# Fitting a nanobody to a strand edge on a LexA family protein

This site on the LexA family protein from Propionibacterium acidifaciens posed a mixed chemical problem. A strand edge offered backbone groups that needed hydrogen-bond partners, while the surface beside it was largely hydrophobic, with polar and charged residues around the rim. All structures and binding outcomes described here were computed, not measured in a laboratory.

Target sequence: MIRNRPATFVVRVAGGSMEGAGIFDGDELIVDRSLEPGEGDVVIAVVEGELTVERLRLGPDGPRLHPANDAYPVLRPRELTVWGVVTTCPHHLHR

Starting nanobody: ELQLVESGGGLVQAGGSLTVSCAASGDMFSYNAVGWSRQAPGKERELVAEILGSGLEAYADTVKGRFTISRDNAKNTLYLQMNSLKPEDTAMYYCAAKDPSRRDGPPHWGQGTQVTVSG

Backbone model:
């Protein structure tokens, strides 16, 4: 196991596209890019060339991405690309 | 073909500030991941800061609060403002653009600009 580079990132949210998960403009997310994403993790994922914050669900039919905004549909991408796993939102941890 | 050219590197005292720039020959912001990586001698290249998708800004924890990434779409230029520089920030800084829709094809890299921080 080789560990010689940073894996922890602070991701600053711009805009309101993630309000459904209690993540608002100007919030900072702590993201770990070394973690393998698993069931129920909140991830930054690439969907059709766009990066978004999604909750990962793993099922027998493959992965699903549940949006952070209730107005958006659940996605079943053919290929899942995860940029990193969100471990903390310091401003909104009550959720 | 996208070509990326970094500039603005140099020698700076610890605690100082420096801005590096990346000019592109094409529309770099049609790529959904544009950012800066750095490589110190004998170390692996590491991501420093990146603009993701529609405006997420990611910063390595080691530069949080000191570095600011920004872009100018009209000039097709990416910037990294570096404040409170430390000797450990000494590295070659590379601009990169990646198109995630191409199934993780290799990033487009510049040739780099050297930043040297002396204490």

Numbering runs sequentially along each chain rather than following an antibody scheme. Residues belong to the binder unless labelled as the target's.

## CDR2 and the strand edge

The starting nanobody served as the first running best. A58Y replaced a CDR2 alanine whose methyl group rested against target W83. With this mutation, the binder ranked below the running best in predicted binding. The mutant could not be placed reliably on the target, possibly because the ring lacked room.

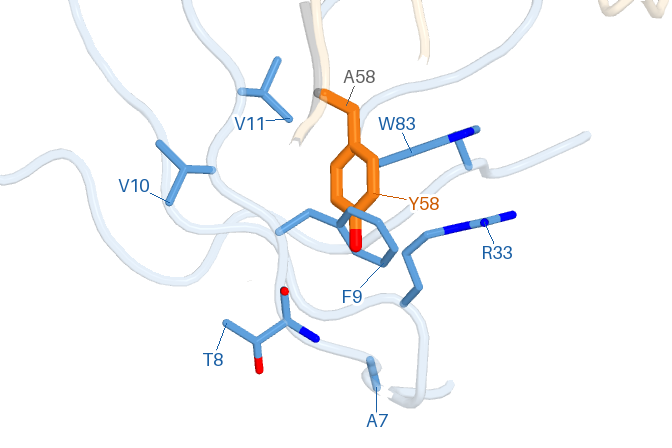
A58Y laid onto the earlier pose, with the old side chain gray, the new one orange and target residues, including F9, V11 and W83, blue. Each close-up shows one of several predicted models, with close polar atoms joined by dashes; the discussion ignores those that don't recur across predictions.

E50T shortened a glutamate that hydrogen-bonded to target W83. For this mutant, the computed strength of binding shrank. No dependable binding geometry emerged, but threonine was probably too short to reach the indole NH.

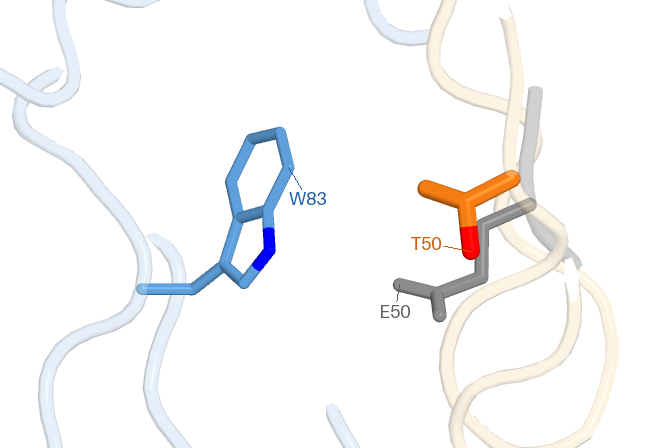
E50T beside target W83.

E57L removed a glutamate that held target R12 through both a salt bridge and a backbone hydrogen bond. Once it was made, the nanobody was predicted to bind far better, and this mutant became the running best. Leucine kept the backbone bond and lay against target A14. Nearby, G55 gained a backbone bond to target A14, and L56 reached target I44. Better seating along the strand apparently outweighed the salt bridge, a kind of contact often worth little when exposed to water.

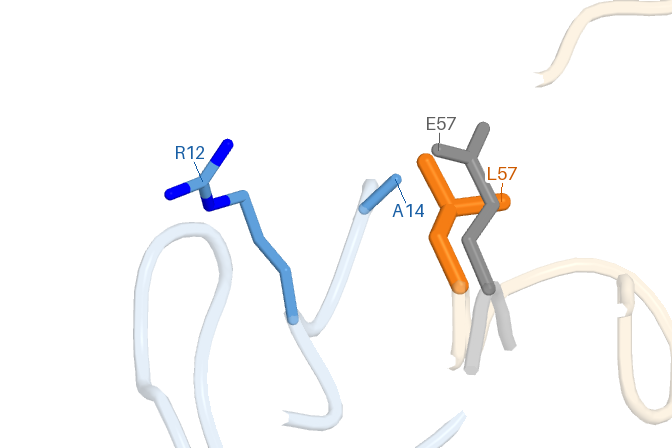
E57L with target R12 and A14.

## Around target L51 and W83

L52F put an aromatic ring in place of a CDR2 leucine nestled against target L51 and W83. Afterwards, the binder showed a loss in modelled affinity. Phenylalanine touched both residues, and S54 and P100 gained contacts with target L51. However, the hydrogen bonds from E50 to target W83 and from G55 to target A14 disappeared, as did L56's contact with target M18. The ring seemed to fit only by displacing its neighbours.

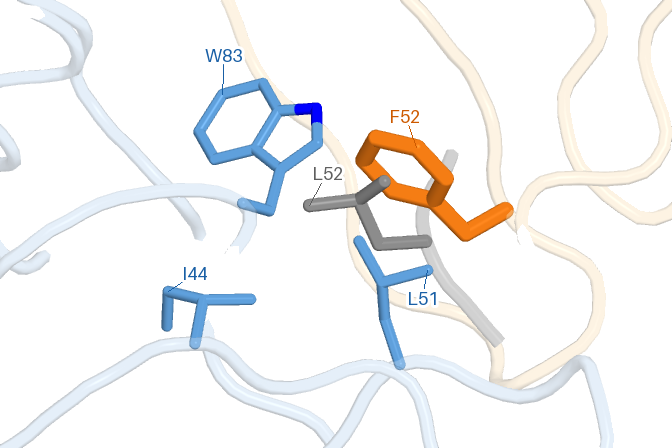
L52F with target I44, L51 and W83.

L52T gave the same leucine's place to a small polar residue. When the binder carried it, expected affinity fell sharply. The complex was left uncertain, and lost hydrophobic contact with target L51 and W83 was a plausible cause.

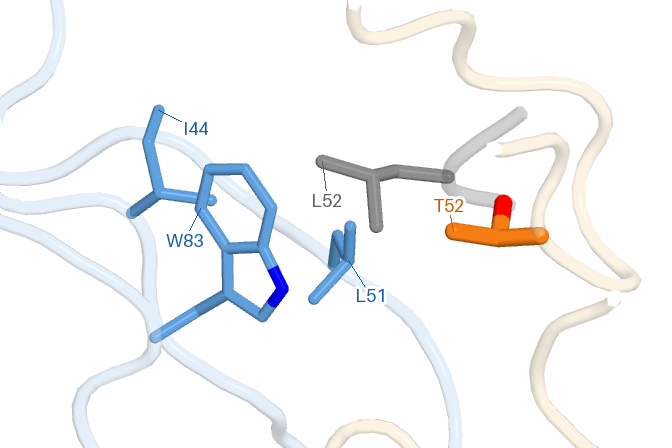
L52T with target I44, L51 and W83.

L52V offered those two target residues a shorter, purely hydrocarbon side chain. With it, predicted binding ranked far below the running best, again without a trustworthy pose. Threonine's hydroxyl was therefore unlikely to be the whole problem, since both replacements branch at the beta carbon and lack leucine's reach.

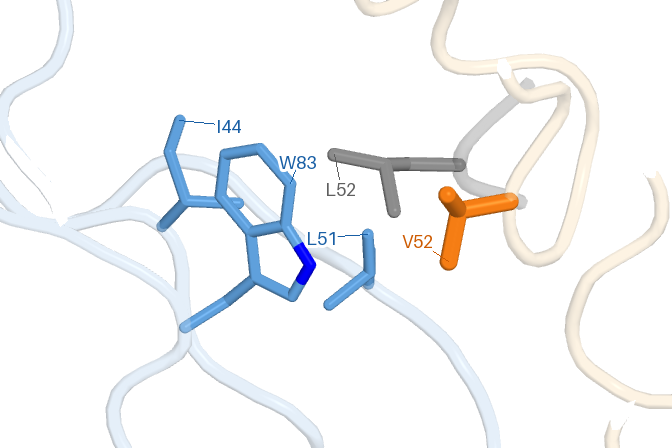
L52V with target I44, L51 and W83.

A58L enlarged the alanine against target W83 without adding polarity. For this mutant, computed binding weakened greatly, and no convincing arrangement formed. Position 58 lay between two residues whose backbones paired with the target strand, so extra bulk may have pried the strands apart.

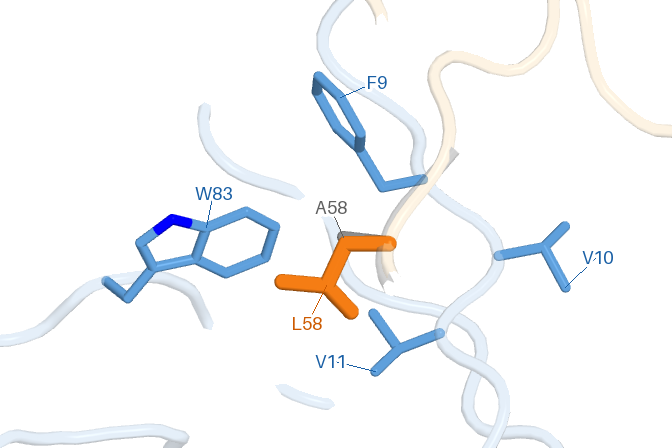
L58 of the A58L mutant laid onto the earlier pose, with target F9, V10, V11 and W83.

## Across the CDR2 and CDR3 surface

S54V changed a CDR2 serine that only grazed target A14 and S17. With the change made, the nanobody was predicted to bind about equally well, and serine stayed. Valine brushed the same residues, presumably burying too little surface to matter.

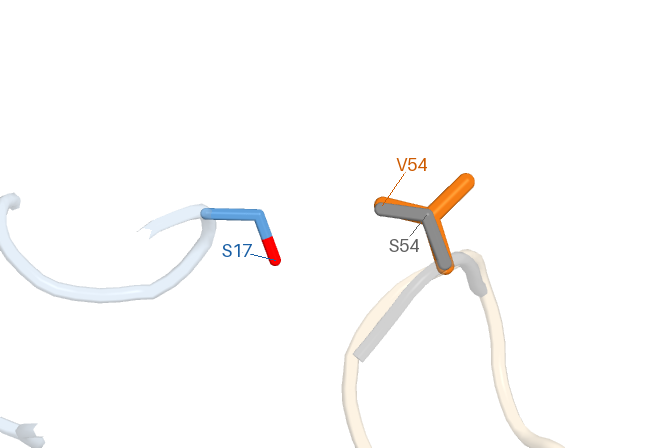
S54V near target S17.

R103F replaced a CDR3 arginine that had no consistent target contact in the running best. After the mutation, the binder showed a large loss in predicted affinity and had no well-defined placement. The arginine's contacts did not explain this, although attraction to nearby target E79 or support for the loop's shape could have contributed.

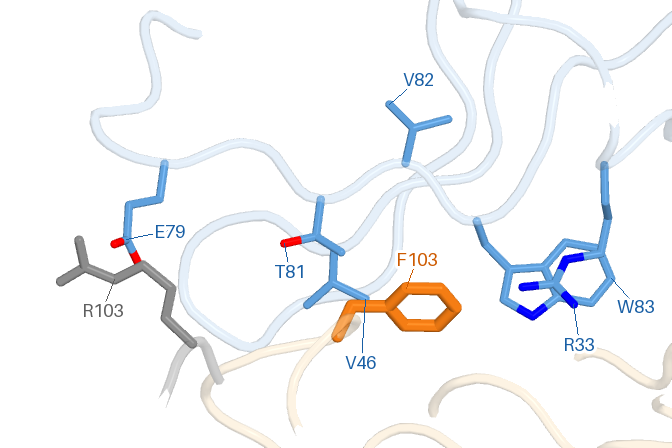
R103F laid onto the earlier pose, with target residues including E79, T81 and W83.

A58R brought a long, charged side chain to the alanine's spot against target W83. When the binder carried it, modelled affinity dropped steeply, and its orientation was unresolved. Aromatic, aliphatic and charged replacements had all lost to alanine, which suggested a shortage of space.

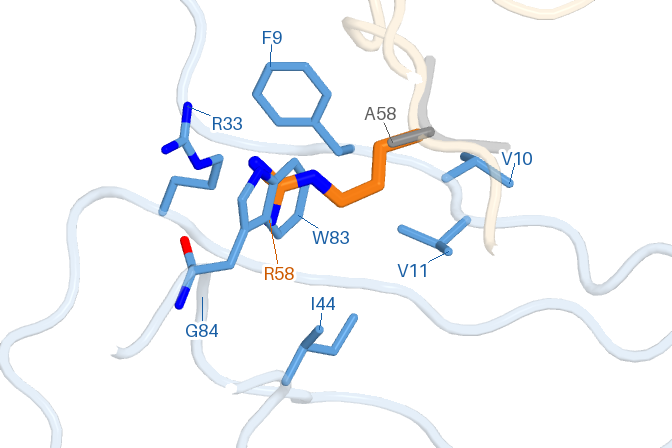
A58R laid onto the earlier pose, with target residues including V11, R33 and W83.

P100L replaced a CDR3 proline that touched target V46 and made a backbone hydrogen bond to target T81. With it, the binder ranked above the running best in predicted binding, so P100L was carried forward alongside E57L. Leucine gave up the hydrogen bond but covered both target V46 and L51. Contacts also appeared between N32 and target L51, E46 and target R5, and A60 and target P6. Broader hydrophobic coverage was the likely benefit.

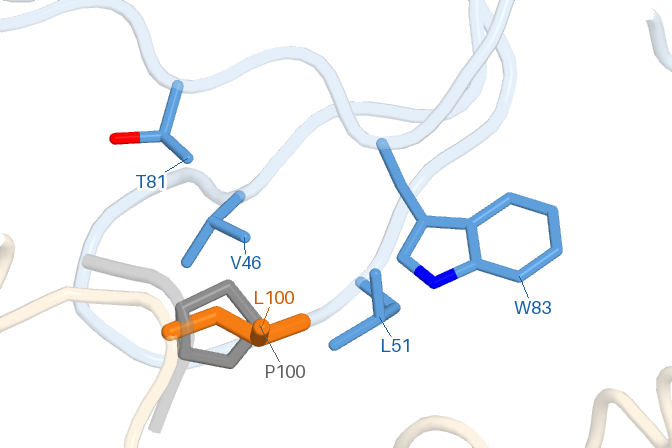
P100L with target V46, L51, T81 and W83.

G55R added a side chain to the CDR2 glycine whose backbone bonded to target A14. For this mutant, the computed strength of binding grew, and it became the running best. Arginine preserved that bond, lay along target G16 and M18, and hydrogen-bonded to the backbone of target S17. It formed no salt bridge, so its reach and hydrogen-bond donors probably mattered more than charge pairing.

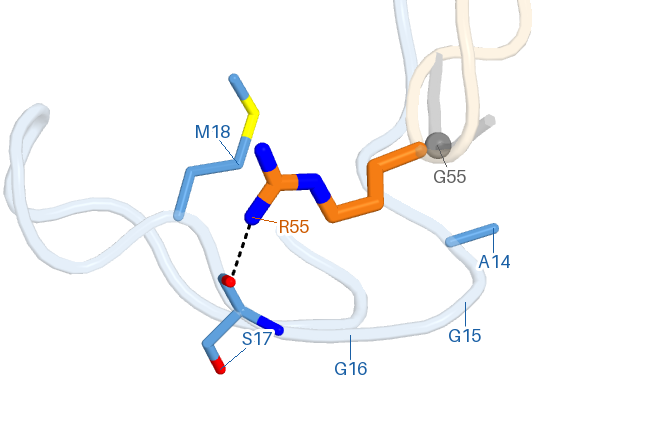
G55R along target A14, G15, G16, S17 and M18.

## The hydrophobic patch and its rim

N32M changed a CDR1 asparagine that hydrogen-bonded to the backbone of target G49 and leaned on target L51. Once it was made, the nanobody was expected to bind far worse. Methionine found no lasting contact, and although Y31 now touched target G49, R103 lost a salt bridge it had by then formed with target E79. The small amide had probably been an anchor that a thioether could not replace.

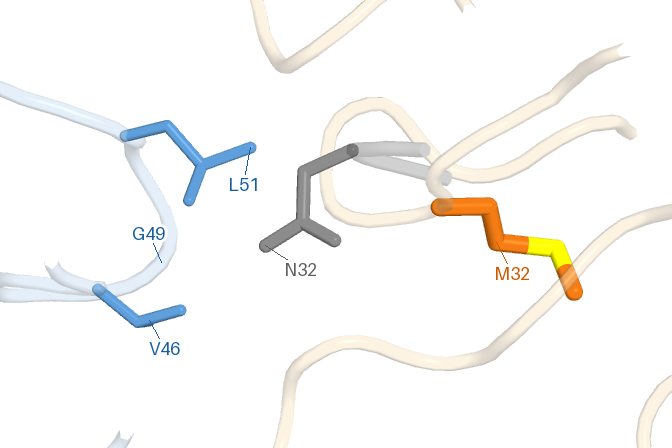
N32M with target V46, G49 and L51.

L52Y placed a phenol where leucine met target L51 and W83. Afterwards, the binder showed a heavy loss in computed affinity, with no credible bound arrangement. Tyrosine may have combined phenylalanine's awkward bulk with the cost of burying a hydroxyl.

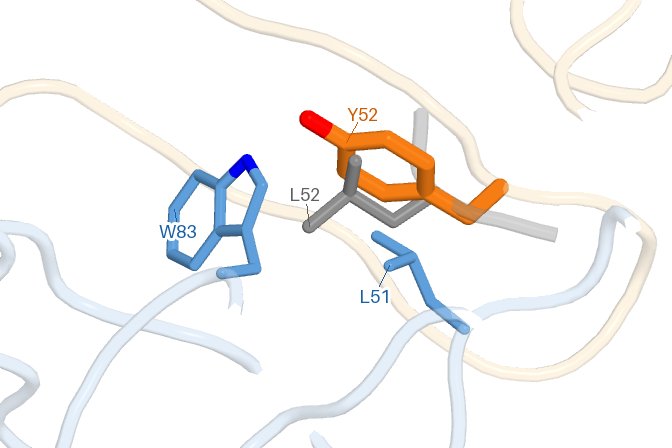
L52Y with target L51 and W83.

S101T added a methyl group to a CDR3 serine in faint contact with target V46 and G49. When the binder carried it, predicted affinity held roughly steady, and the mutation was not kept. Threonine settled against target V46, but that extra contact was apparently too small to count.

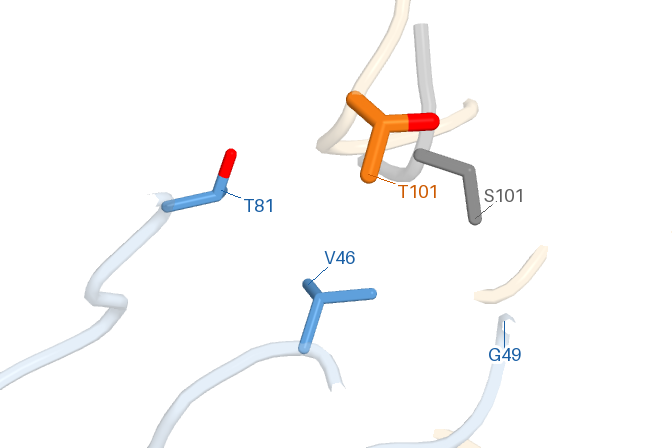
S101T with target V46, G49 and T81.

L56M replaced a CDR2 leucine surrounded by target V11, V13, M18, I44 and L51. With it, modelled binding ranked below the running best. Methionine traded target M18 and I44 for target A14, T52 and V53. Next door, R55 now rested against target A14 but lost both its hydrogen bonds and its contact with target M18. The longer, unbranched chain seemed to have shifted the loop.

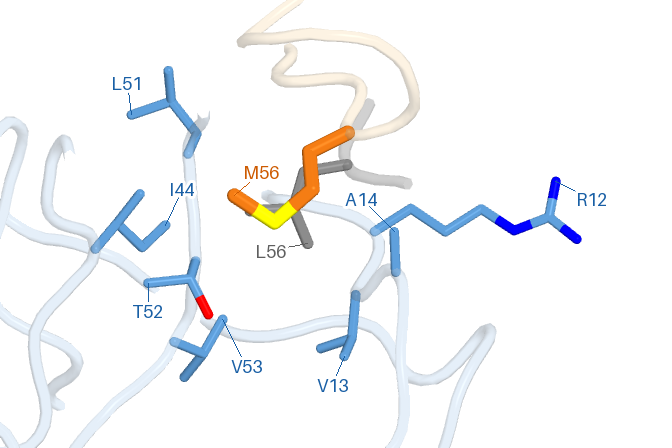
L56M with target residues including V13, A14, I44, L51, T52 and V53.

## The whole interface

The overall best design carried E57L, P100L and G55R. It ranked far above the start in predicted binding, and its interface was modelled with confidence.

Final sequence: ELQLVESGGGLVQAGGSLTVSCAASGDMFSYNAVGWSRQAPGKERELVAEILGSRLLAYADTVKGRFTISRDNAKNTLYLQMNSLKPEDTAMYYCAAKDLSRRDGPPHWGQGTQVTVSG

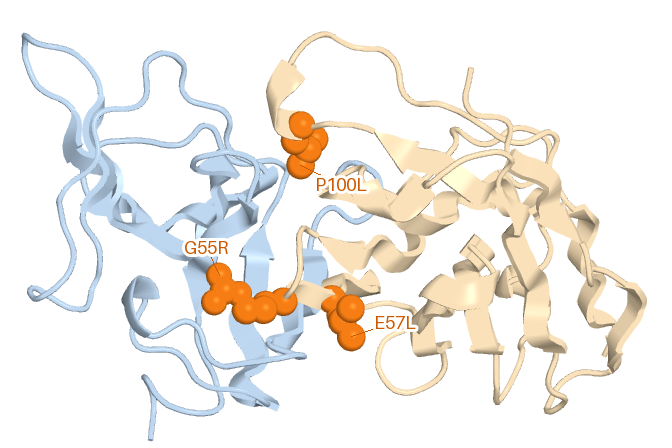
The final complex, with the target pale blue, the binder pale orange and the side chains that differ from the start as orange spheres.

The predictions favored backbone pairing from binder positions 55, 57, 59 and 61 to target A14, R12, V10 and T8, backed by closely fitted hydrophobic side chains. Leucine was preferred at 52 against target L51 and W83, at 56 in the aliphatic patch, at 57 beside target A14, and at 100 over target V46 and L51. Position 58 did best as a small alanine.

Polar residues were favored where they had a specific partner: N32 for the backbone of target G49, E50 for target W83, R55 for the backbone of target S17, and R103 for target E79. Positions 54 and 101 tolerated the modest changes tried. The predictions argued against bulk at 58, shorter or aromatic residues at 52, methionine at 56, and giving up the polar contacts at 32, 50 and 103.